Side-chain replacements in a nanobody designed against Contactin-4

The nanobody covered a patch of beta strands and adjoining loops on a fibronectin type-III domain of human Contactin-4, where aromatic and aliphatic side chains lay among serines, threonines and acidic residues. Nothing was measured: all structures and effects on binding were computed predictions.

Target sequence: PPSQPPGNIIWNSSDSKIILNWDQVKALDNESEVKGYKVLYRWNRQSSTSVIETNKTSVELSLPFDEDYIIEIKPFSDGGDGSSSEQIRIPKISNA

Starting nanobody: EVQLVESGGGLVQPGGSLTLSCAASGSTSNLQDMAWYRQAPGKKRELVAGIQLKGGAFYMDSVKGRFTISRDNAKNSVYLQMNSLRAEDTAVYYCAAQNGLESKLSAYWGQGTLVTVSS

Structure prediction before any mutation:
Amino acid sequence: PPSQPPGNIIWNSSDSKIILNWDQVKALDNESEVKGYKVLYRWNRQSSTSVIETNKTSVELSLPFDEDYIIEIKPFSDGGDGSSSEQIRIPKISNA
Amino acid sequence: EVQLVESGGGLVQPGGSLTLSCAASGSTSNLQDMAWYRQAPGKKRELVAGIQLKGGAFYMDSVKGRFTISRDNAKNSVYLQMNSLRAEDTAVYYCAAQNGLESKLSAYWGQGTLVTVSS
Repeated sequence: PPSQPPGNIIWNSSDSKIILNWDQVKALDNESEVKGYKVLYRWNRQSSTSVIETNKTSVELSLPFDEDYIIEIKPFSDGGDGSSSEQIRIPKISNA
Repeated sequence: EVQLVESGGGLVQPGGSLTLSCAASGSTSNLQDMAWYRQAPGKKRELVAGIQLKGGAFYMDSVKGRFTISRDNAKNSVYLQMNSLRAEDTAVYYCAAQNGLESKLSAYWGQGTLVTVSS
């Protein structure tokens, strides 16, 4: 599996959506090529994690903003899932 | 893309029971987590219960032991069994669903169904 986690994860909010971007993970010479990324998300008060997959280095998420969200991103290949990034906390949006 | 229709709301006495239903239609092949939220008059919307595609359920503390969330993936439906209802459970209950398709996780909401708990 890929040994390197995605780096330089940034997120922006636009039109009630969260857009995450990260640097491509490059597989080492002795590793299978990266097929894509798993974006793991959960509500802050929950230990269970949900997953969405992408073959790009960007994802658009429409999250219910009445809770904080915790997000991690990991690459995957034919050899399995690689190393997860650090956790990203997306704070809930307060209604006026 | 996805439409959610709630049903089952109504007027009930304290201690009573109701079952809420929510059916998803449209582009439902990639539905993920589903949830019930509620909003009482003058209050912020809050998460009541959620259920993951794989069946994991979670509840806010005030409803644990009284409410049960379940889903029927063949019918793209989620249910909320509400028992031992209290006046503070009065709210409009909203169904929410997430649909994942290519680099996008989209959230969809129903129009809501009113639950009133009153003597």

Numbering is sequential along each chain, not by an antibody scheme, and residues belong to the binder unless labelled as the target's. Initially, CDR3 paired its backbone with target E60 and S62, CDR1 reached target S50, and CDR2 lay along the stretch from target W43 to S50. The framework met target W43, P64 and D66.

(1) The first round combined Q52N and G56S in CDR2 with G100A in CDR3. Q52 had rested on target S48 and hydrogen-bonded to target S50 and the T49 backbone, G56 had no stable partner, and G100 grazed target I52. The predicted verdict was stabilizing for binding, and all three replacements were kept. N52 hydrogen-bonded to target S48, the S56 backbone bonded to target Q46, and A100 packed against target I52. Either the rearranged polar contacts or the added methyl group could have helped.

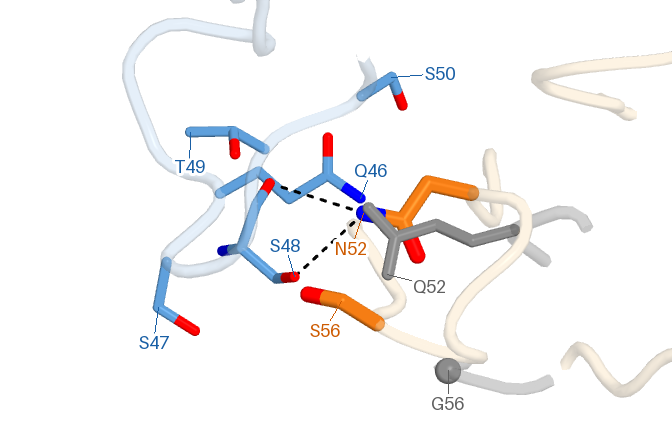
Q52N and G56S beside target Q46 to S50, with old side chains gray, new ones orange and target residues blue. In every panel, a dashed line is a polar contact in that particular model; the text counts only contacts that most of the models share.

(2) A107P replaced a CDR3 alanine that lightly touched target S62 and P64. With the best design so far as the baseline, it lowered predicted affinity and was dropped. Proline packed against both residues, and contacts appeared elsewhere, so lost contact did not explain the result. Its rigid ring, which also removes the backbone NH, may have suited the loop poorly.

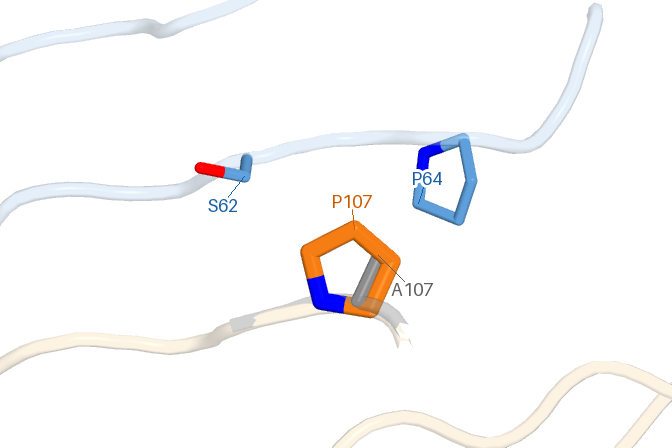
A107P beside target S62 and P64.

(3) F58T in CDR2 accompanied E102I and K104R in CDR3. F58 had lain against target W43 and R45, E102 had no lasting contact, and K104 formed a salt bridge with target E60 near the like-charged target K17. Computed affinity stood below that of the best design so far, and the set was discarded. T58 bonded to the target R45 backbone and touched target Q46 but left target W43. I102 remained free, and R104 touched target E60 without the bridge. Losing aromatic packing or charge pairing could have been responsible.

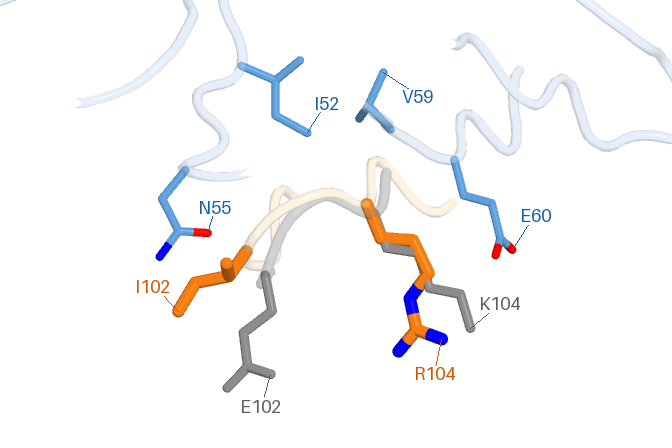
K104R and E102I with target I52, N55, V59 and E60.

(4) Q98L replaced a CDR3 glutamine that hydrogen-bonded to the backbone of target S62. It was predicted to improve affinity and was carried forward. L98 packed against target Y41 and L63, while D33 gained a hydrogen bond to target Y41 and L105 reached target L63. K104 lost both its salt bridge and its proximity to target K17. Covering this hydrophobic patch with leucine was probably worth more than the glutamine's bond.

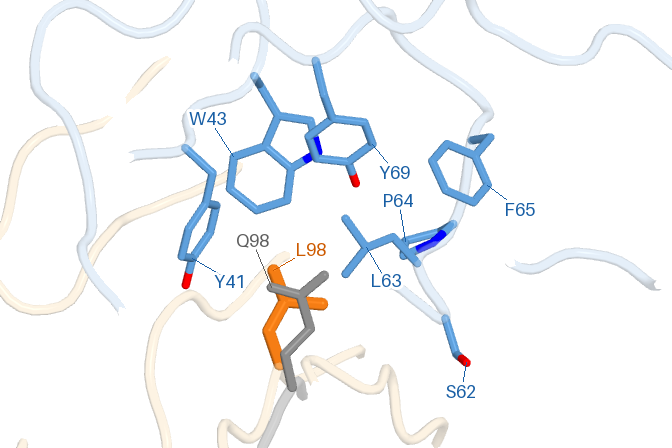
Q98L among target Y41, W43, S62 and L63.

(5) L98V, S103T and L105K were made together in CDR3. L98 had contacted target Y41 and L63, and S103 bonded to target T54 and the E60 backbone. L105 sat among target Y41, I52, L61 and L63. Benchmarked against the best design so far, the variant ranked far lower for predicted binding and was rejected. No reliable bound arrangement emerged. Placing a charged lysine in a hydrophobic site was a plausible cause, although the other replacements could have contributed.

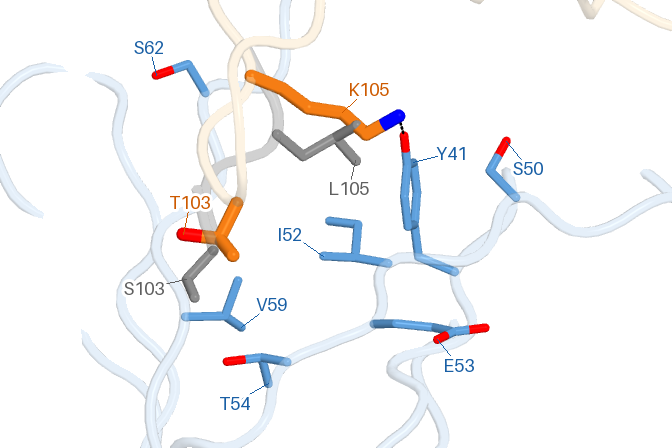
L105K and S103T with target Y41, I52, T54 and S62.

(6) Q32N shortened a CDR1 side chain that only brushed target Y41 and V51. The change was computed to be neutral for binding and was not adopted. N32 formed a hydrogen bond to target Y41, which may have done little more than repay the cost of displacing water.

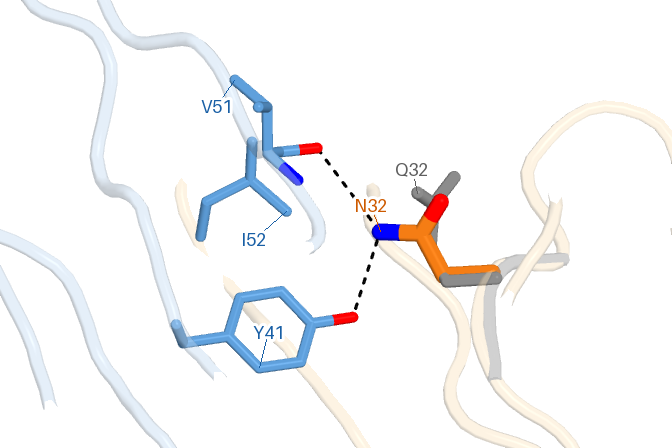
Q32N beside target Y41, V51 and I52.

(7) D33P replaced a CDR1 aspartate that hydrogen-bonded to target Y41 and S50 and lay against target Y41 and W43. Relative to the best design so far, it sharply lowered predicted affinity, and aspartate stayed. The complex could not be modelled with confidence. Proline cannot make those side-chain bonds and may also have distorted the loop.

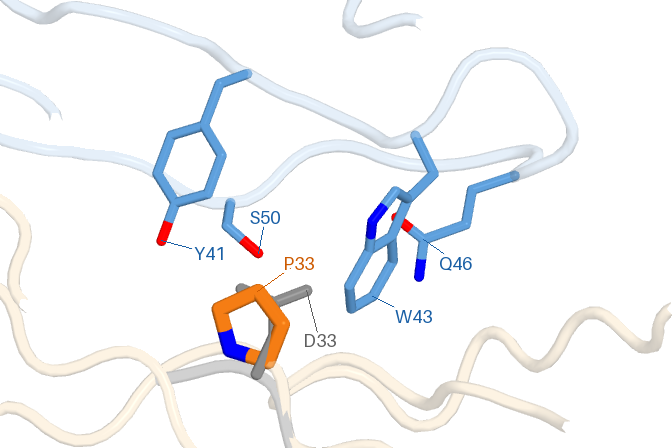
D33P with target Y41, W43, Q46 and S50.

(8) L31I altered a CDR1 residue with no persistent target contact. Modelled affinity stood above that of the best design so far, and the replacement was kept. I31 also lacked a stable partner, although K104 regained its salt bridge with target E60. Local contacts did not explain the gain, which may have reflected an indirect effect on loop shape.

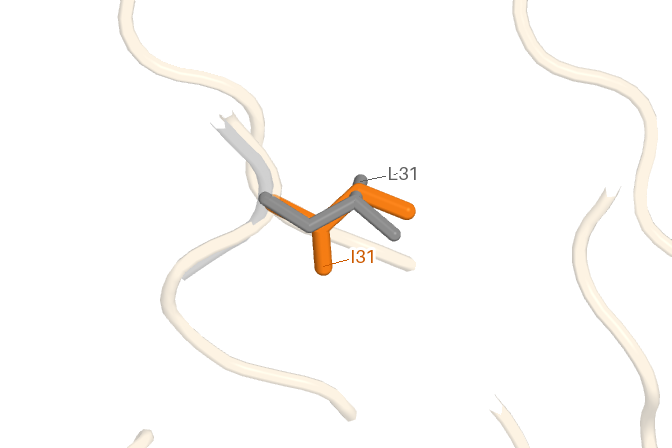
L31I, with no target residue close enough to be drawn.

(9) S103G removed a CDR3 hydroxyl that hydrogen-bonded to target T54, at a position whose backbone paired with target E60. It weakened predicted affinity and was set aside. Glycine preserved the backbone pairing, but the bond to target T54 and the K104 salt bridge disappeared. The serine probably helped anchor a segment that glycine left more flexible.

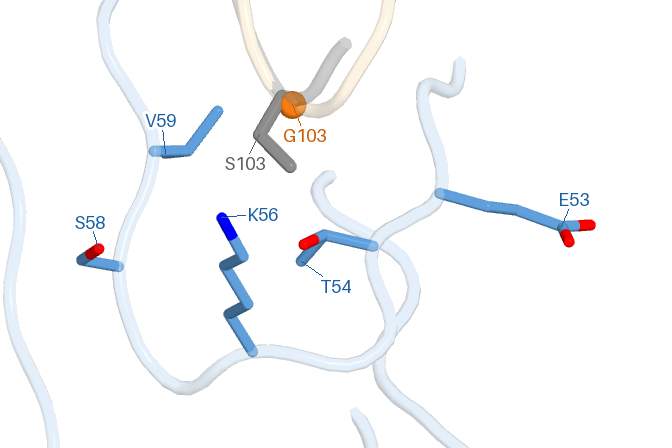
S103G near target E53, T54 and V59.

(10) Q32N, S103G and A107P were combined. Q32 had grazed target Y41 and V51, and S103 bonded to target T54 and E60. A107 by now paired its backbone with target S62 and rested on target P64. The variant ranked about equally with the best design so far for predicted binding and was not retained. N32 bonded to target Y41 and the V51 backbone, G103 paired with target E53 and E60, and CDR2 gained bonds to target S47 and S48. These gains may have offset the lost bonds to target T54 and S62 and the broken salt bridge between framework R45 and target D66.

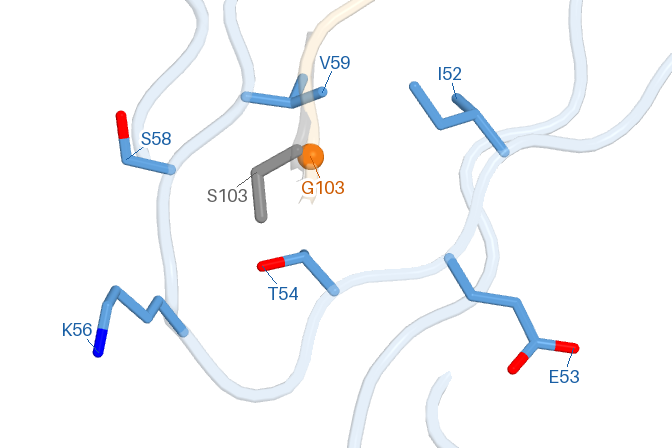
S103G with target I52, E53, T54 and V59.

(11) F58T was joined by S103G and K104R. F58 had packed against target W43, R45 and Q46, S103 bonded to target T54, and K104 paired with the charge of target E60. The computed verdict was destabilizing for binding, so none was kept. T58 still touched target W43 and Q46, but the bond to target T54, the salt bridge and the contact of L98 with target L63 were lost. S103G had been unfavorable alone and could have accounted for some or all of the decline.

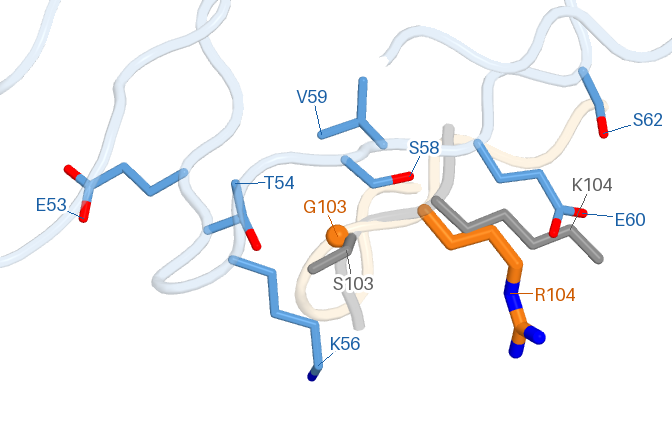
S103G and K104R with target T54, V59, E60 and S62.

(12) F58T and S103G were next combined with A107P. F58 had covered target W43, R45 and Q46, S103 bonded to target T54 and E60, and A107 met target S62 and P64. Taking the best design so far as the baseline, the set lowered expected affinity and was dropped. T58 retained only target W43, G103 lost target T54, and P107 lost the backbone bond to target S62. The framework salt bridge to target D66 also broke. Compared with round 10, the deficit could have reflected either the presence of T58 or the absence of N32.

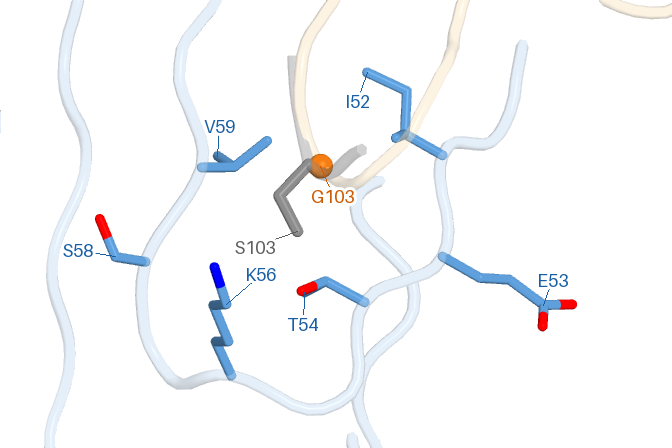
S103G beside target I52, T54, K56 and S58.

(13) F58T was tried with K104Y and S106D. F58 had contacted target W43, R45 and Q46, K104 bridged to target E60, and S106 in CDR3 skimmed target S62 and L63. Predicted affinity stood below that of the best design so far, which was retained. T58 lost target R45, Y104 touched target E60 without pairing charges, and D106 only grazed target S62. Both L98 and L105 lost target L63. Poorer hydrophobic packing and a more negative loop near target E60 were possible causes.

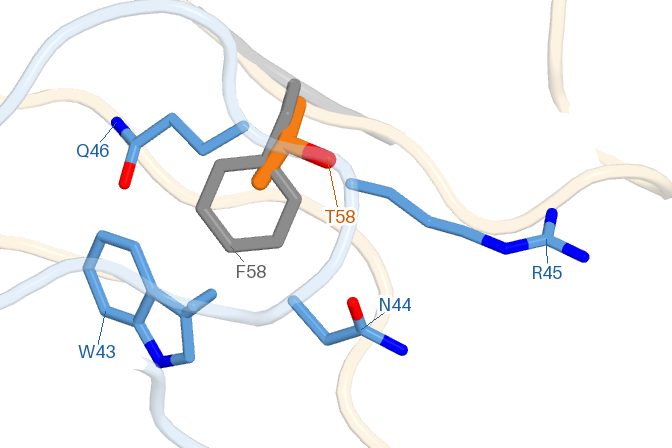
F58T beside target W43, N44, R45 and Q46.

(14) E102I alone replaced a CDR3 glutamate that had no stable target partner. It left predicted affinity essentially unchanged and was not adopted. I102 made glancing contact with target E53, T54 and N55, and S103 gained a backbone bond to target E53. The position seemed too peripheral for this change to matter much by itself.

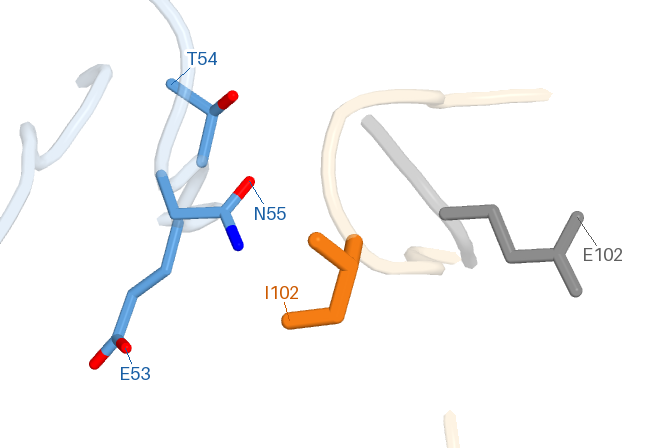
E102I near target E53, T54 and N55.

(15) L98I, A100V and L105D altered the nonpolar face of CDR3. L98 had lain against target W43 and L63, A100 against target I52, and L105 against target Y41, I52, L61 and L63. Compared with the best design so far, the variant ranked far lower for computed binding and was discarded. Its placement on the target was uncertain. As in round 5, a charge at position 105 was a likely liability, but the two beta-branched replacements might also have fitted badly.

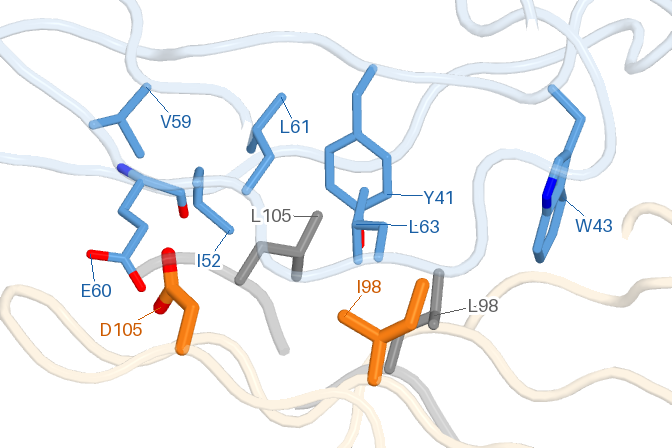
L105D and L98I laid onto the earlier design's pose, with target Y41, W43, I52, L61 and L63.

(16) D33L came with S103T and S106Y. D33 had hydrogen-bonded to target Y41 and S50, S103 bonded to target T54 and E60, and S106 lightly touched target S62 and L63. The set was predicted to be strongly destabilizing for binding and was rejected. No dependable complex was obtained. Loss of the aspartate's bonds would agree with round 7, although crowding by threonine or tyrosine could not be excluded.

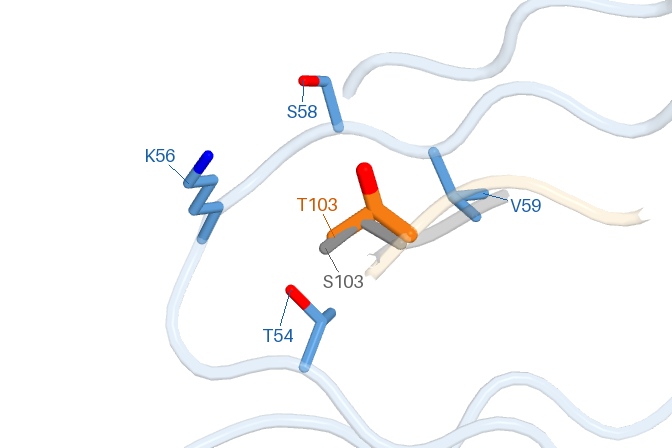
S103T with target T54, K56, S58 and V59.

(17) K104R alone replaced the lysine that packed against target E60 and formed a salt bridge with it. Predicted affinity stayed near the baseline of the best design so far, and lysine remained. Arginine preserved both interactions, suggesting that either positive side chain could serve here.

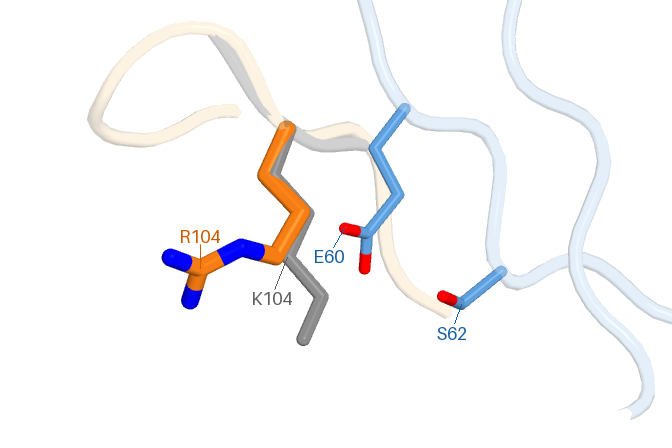
K104R beside target E60 and S62.

(18) A107L enlarged the alanine that rested on target P64 and paired its backbone with target S62. Modelled affinity stood below that of the best design so far, so alanine was kept. Leucine touched both residues but lost the backbone bond, while L105 left target I52 and framework W109 left target P64. As with proline, a larger residue seemed to disturb the fit at this position.

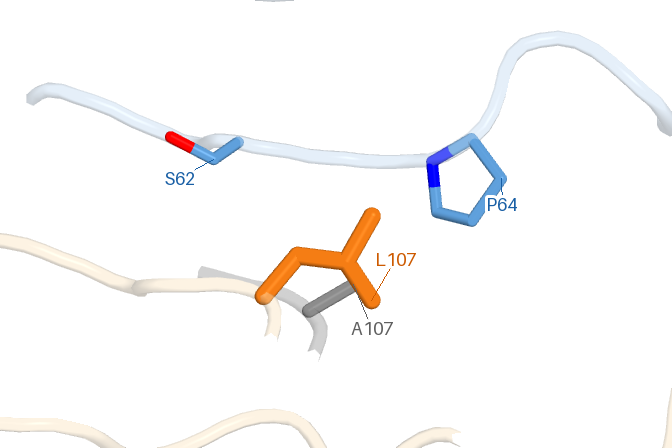
A107L beside target S62 and P64.

(19) Q32N, E102I and K104R were combined. Q32 had brushed target Y41 and V51, E102 lacked a lasting partner, and K104 bridged to target E60. Together they improved predicted affinity and were kept. N32 bonded to target Y41 and the V51 backbone, I102 grazed target E53 to N55, and R104 touched target E60 without a salt bridge. N52 gained a bond to the target S48 backbone, and S56 to the backbones of target S47 and S48. Each replacement had been about neutral alone, so small effects may have added up or jointly reseated the loops.

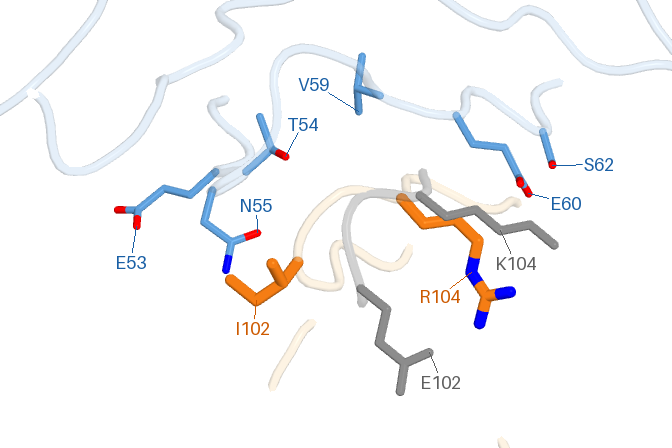
K104R and E102I with target E53, T54, N55 and E60.

The design from round 19 was the best overall, carrying L31I, Q32N, Q52N, G56S, Q98L, G100A, E102I and K104R. It ranked far above the start for predicted binding, and its interface was modelled with moderate confidence.

Final nanobody: EVQLVESGGGLVQPGGSLTLSCAASGSTSNINDMAWYRQAPGKKRELVAGINLKGSAFYMDSVKGRFTISRDNAKNSVYLQMNSLRAEDTAVYYCAALNALISRLSAYWGQGTLVTVSS

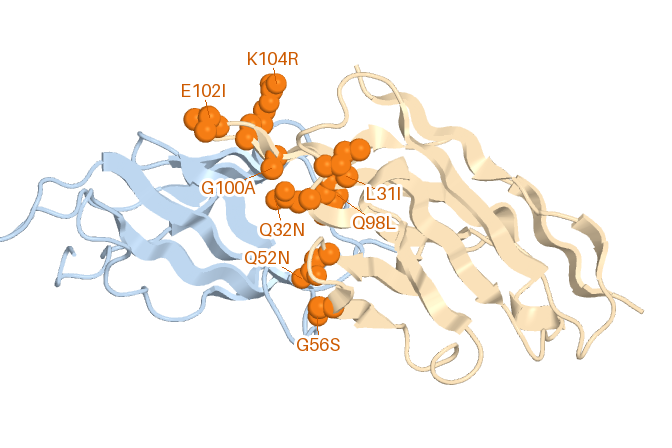
The whole final complex, with the target pale blue, the binder pale orange and side chains that differ from the start as orange spheres.

The predictions favored a binder that covered target Y41, W43, I52, L61 and L63 with nonpolar side chains, chiefly leucines at 98 and 105, supported by alanine at 100 and phenylalanine at 58. Of these, only the leucine at 98 was tested in isolation. Around that patch they favored short polar residues: D33 facing target Y41 and S50, S103 facing target T54 and, within combinations, N32, N52 and S56. CDR3 backbone pairing with target E60 and S62 ran through every retained design, with a small alanine preferred at 107 and either lysine or arginine accepted at 104.

The predictions disfavored proline at 33 and, as single replacements, glycine at 103 and proline or leucine at 107. Every variant with a charge at 105, leucine at 33 or threonine at 58 also lost predicted affinity, although each carried other replacements as well.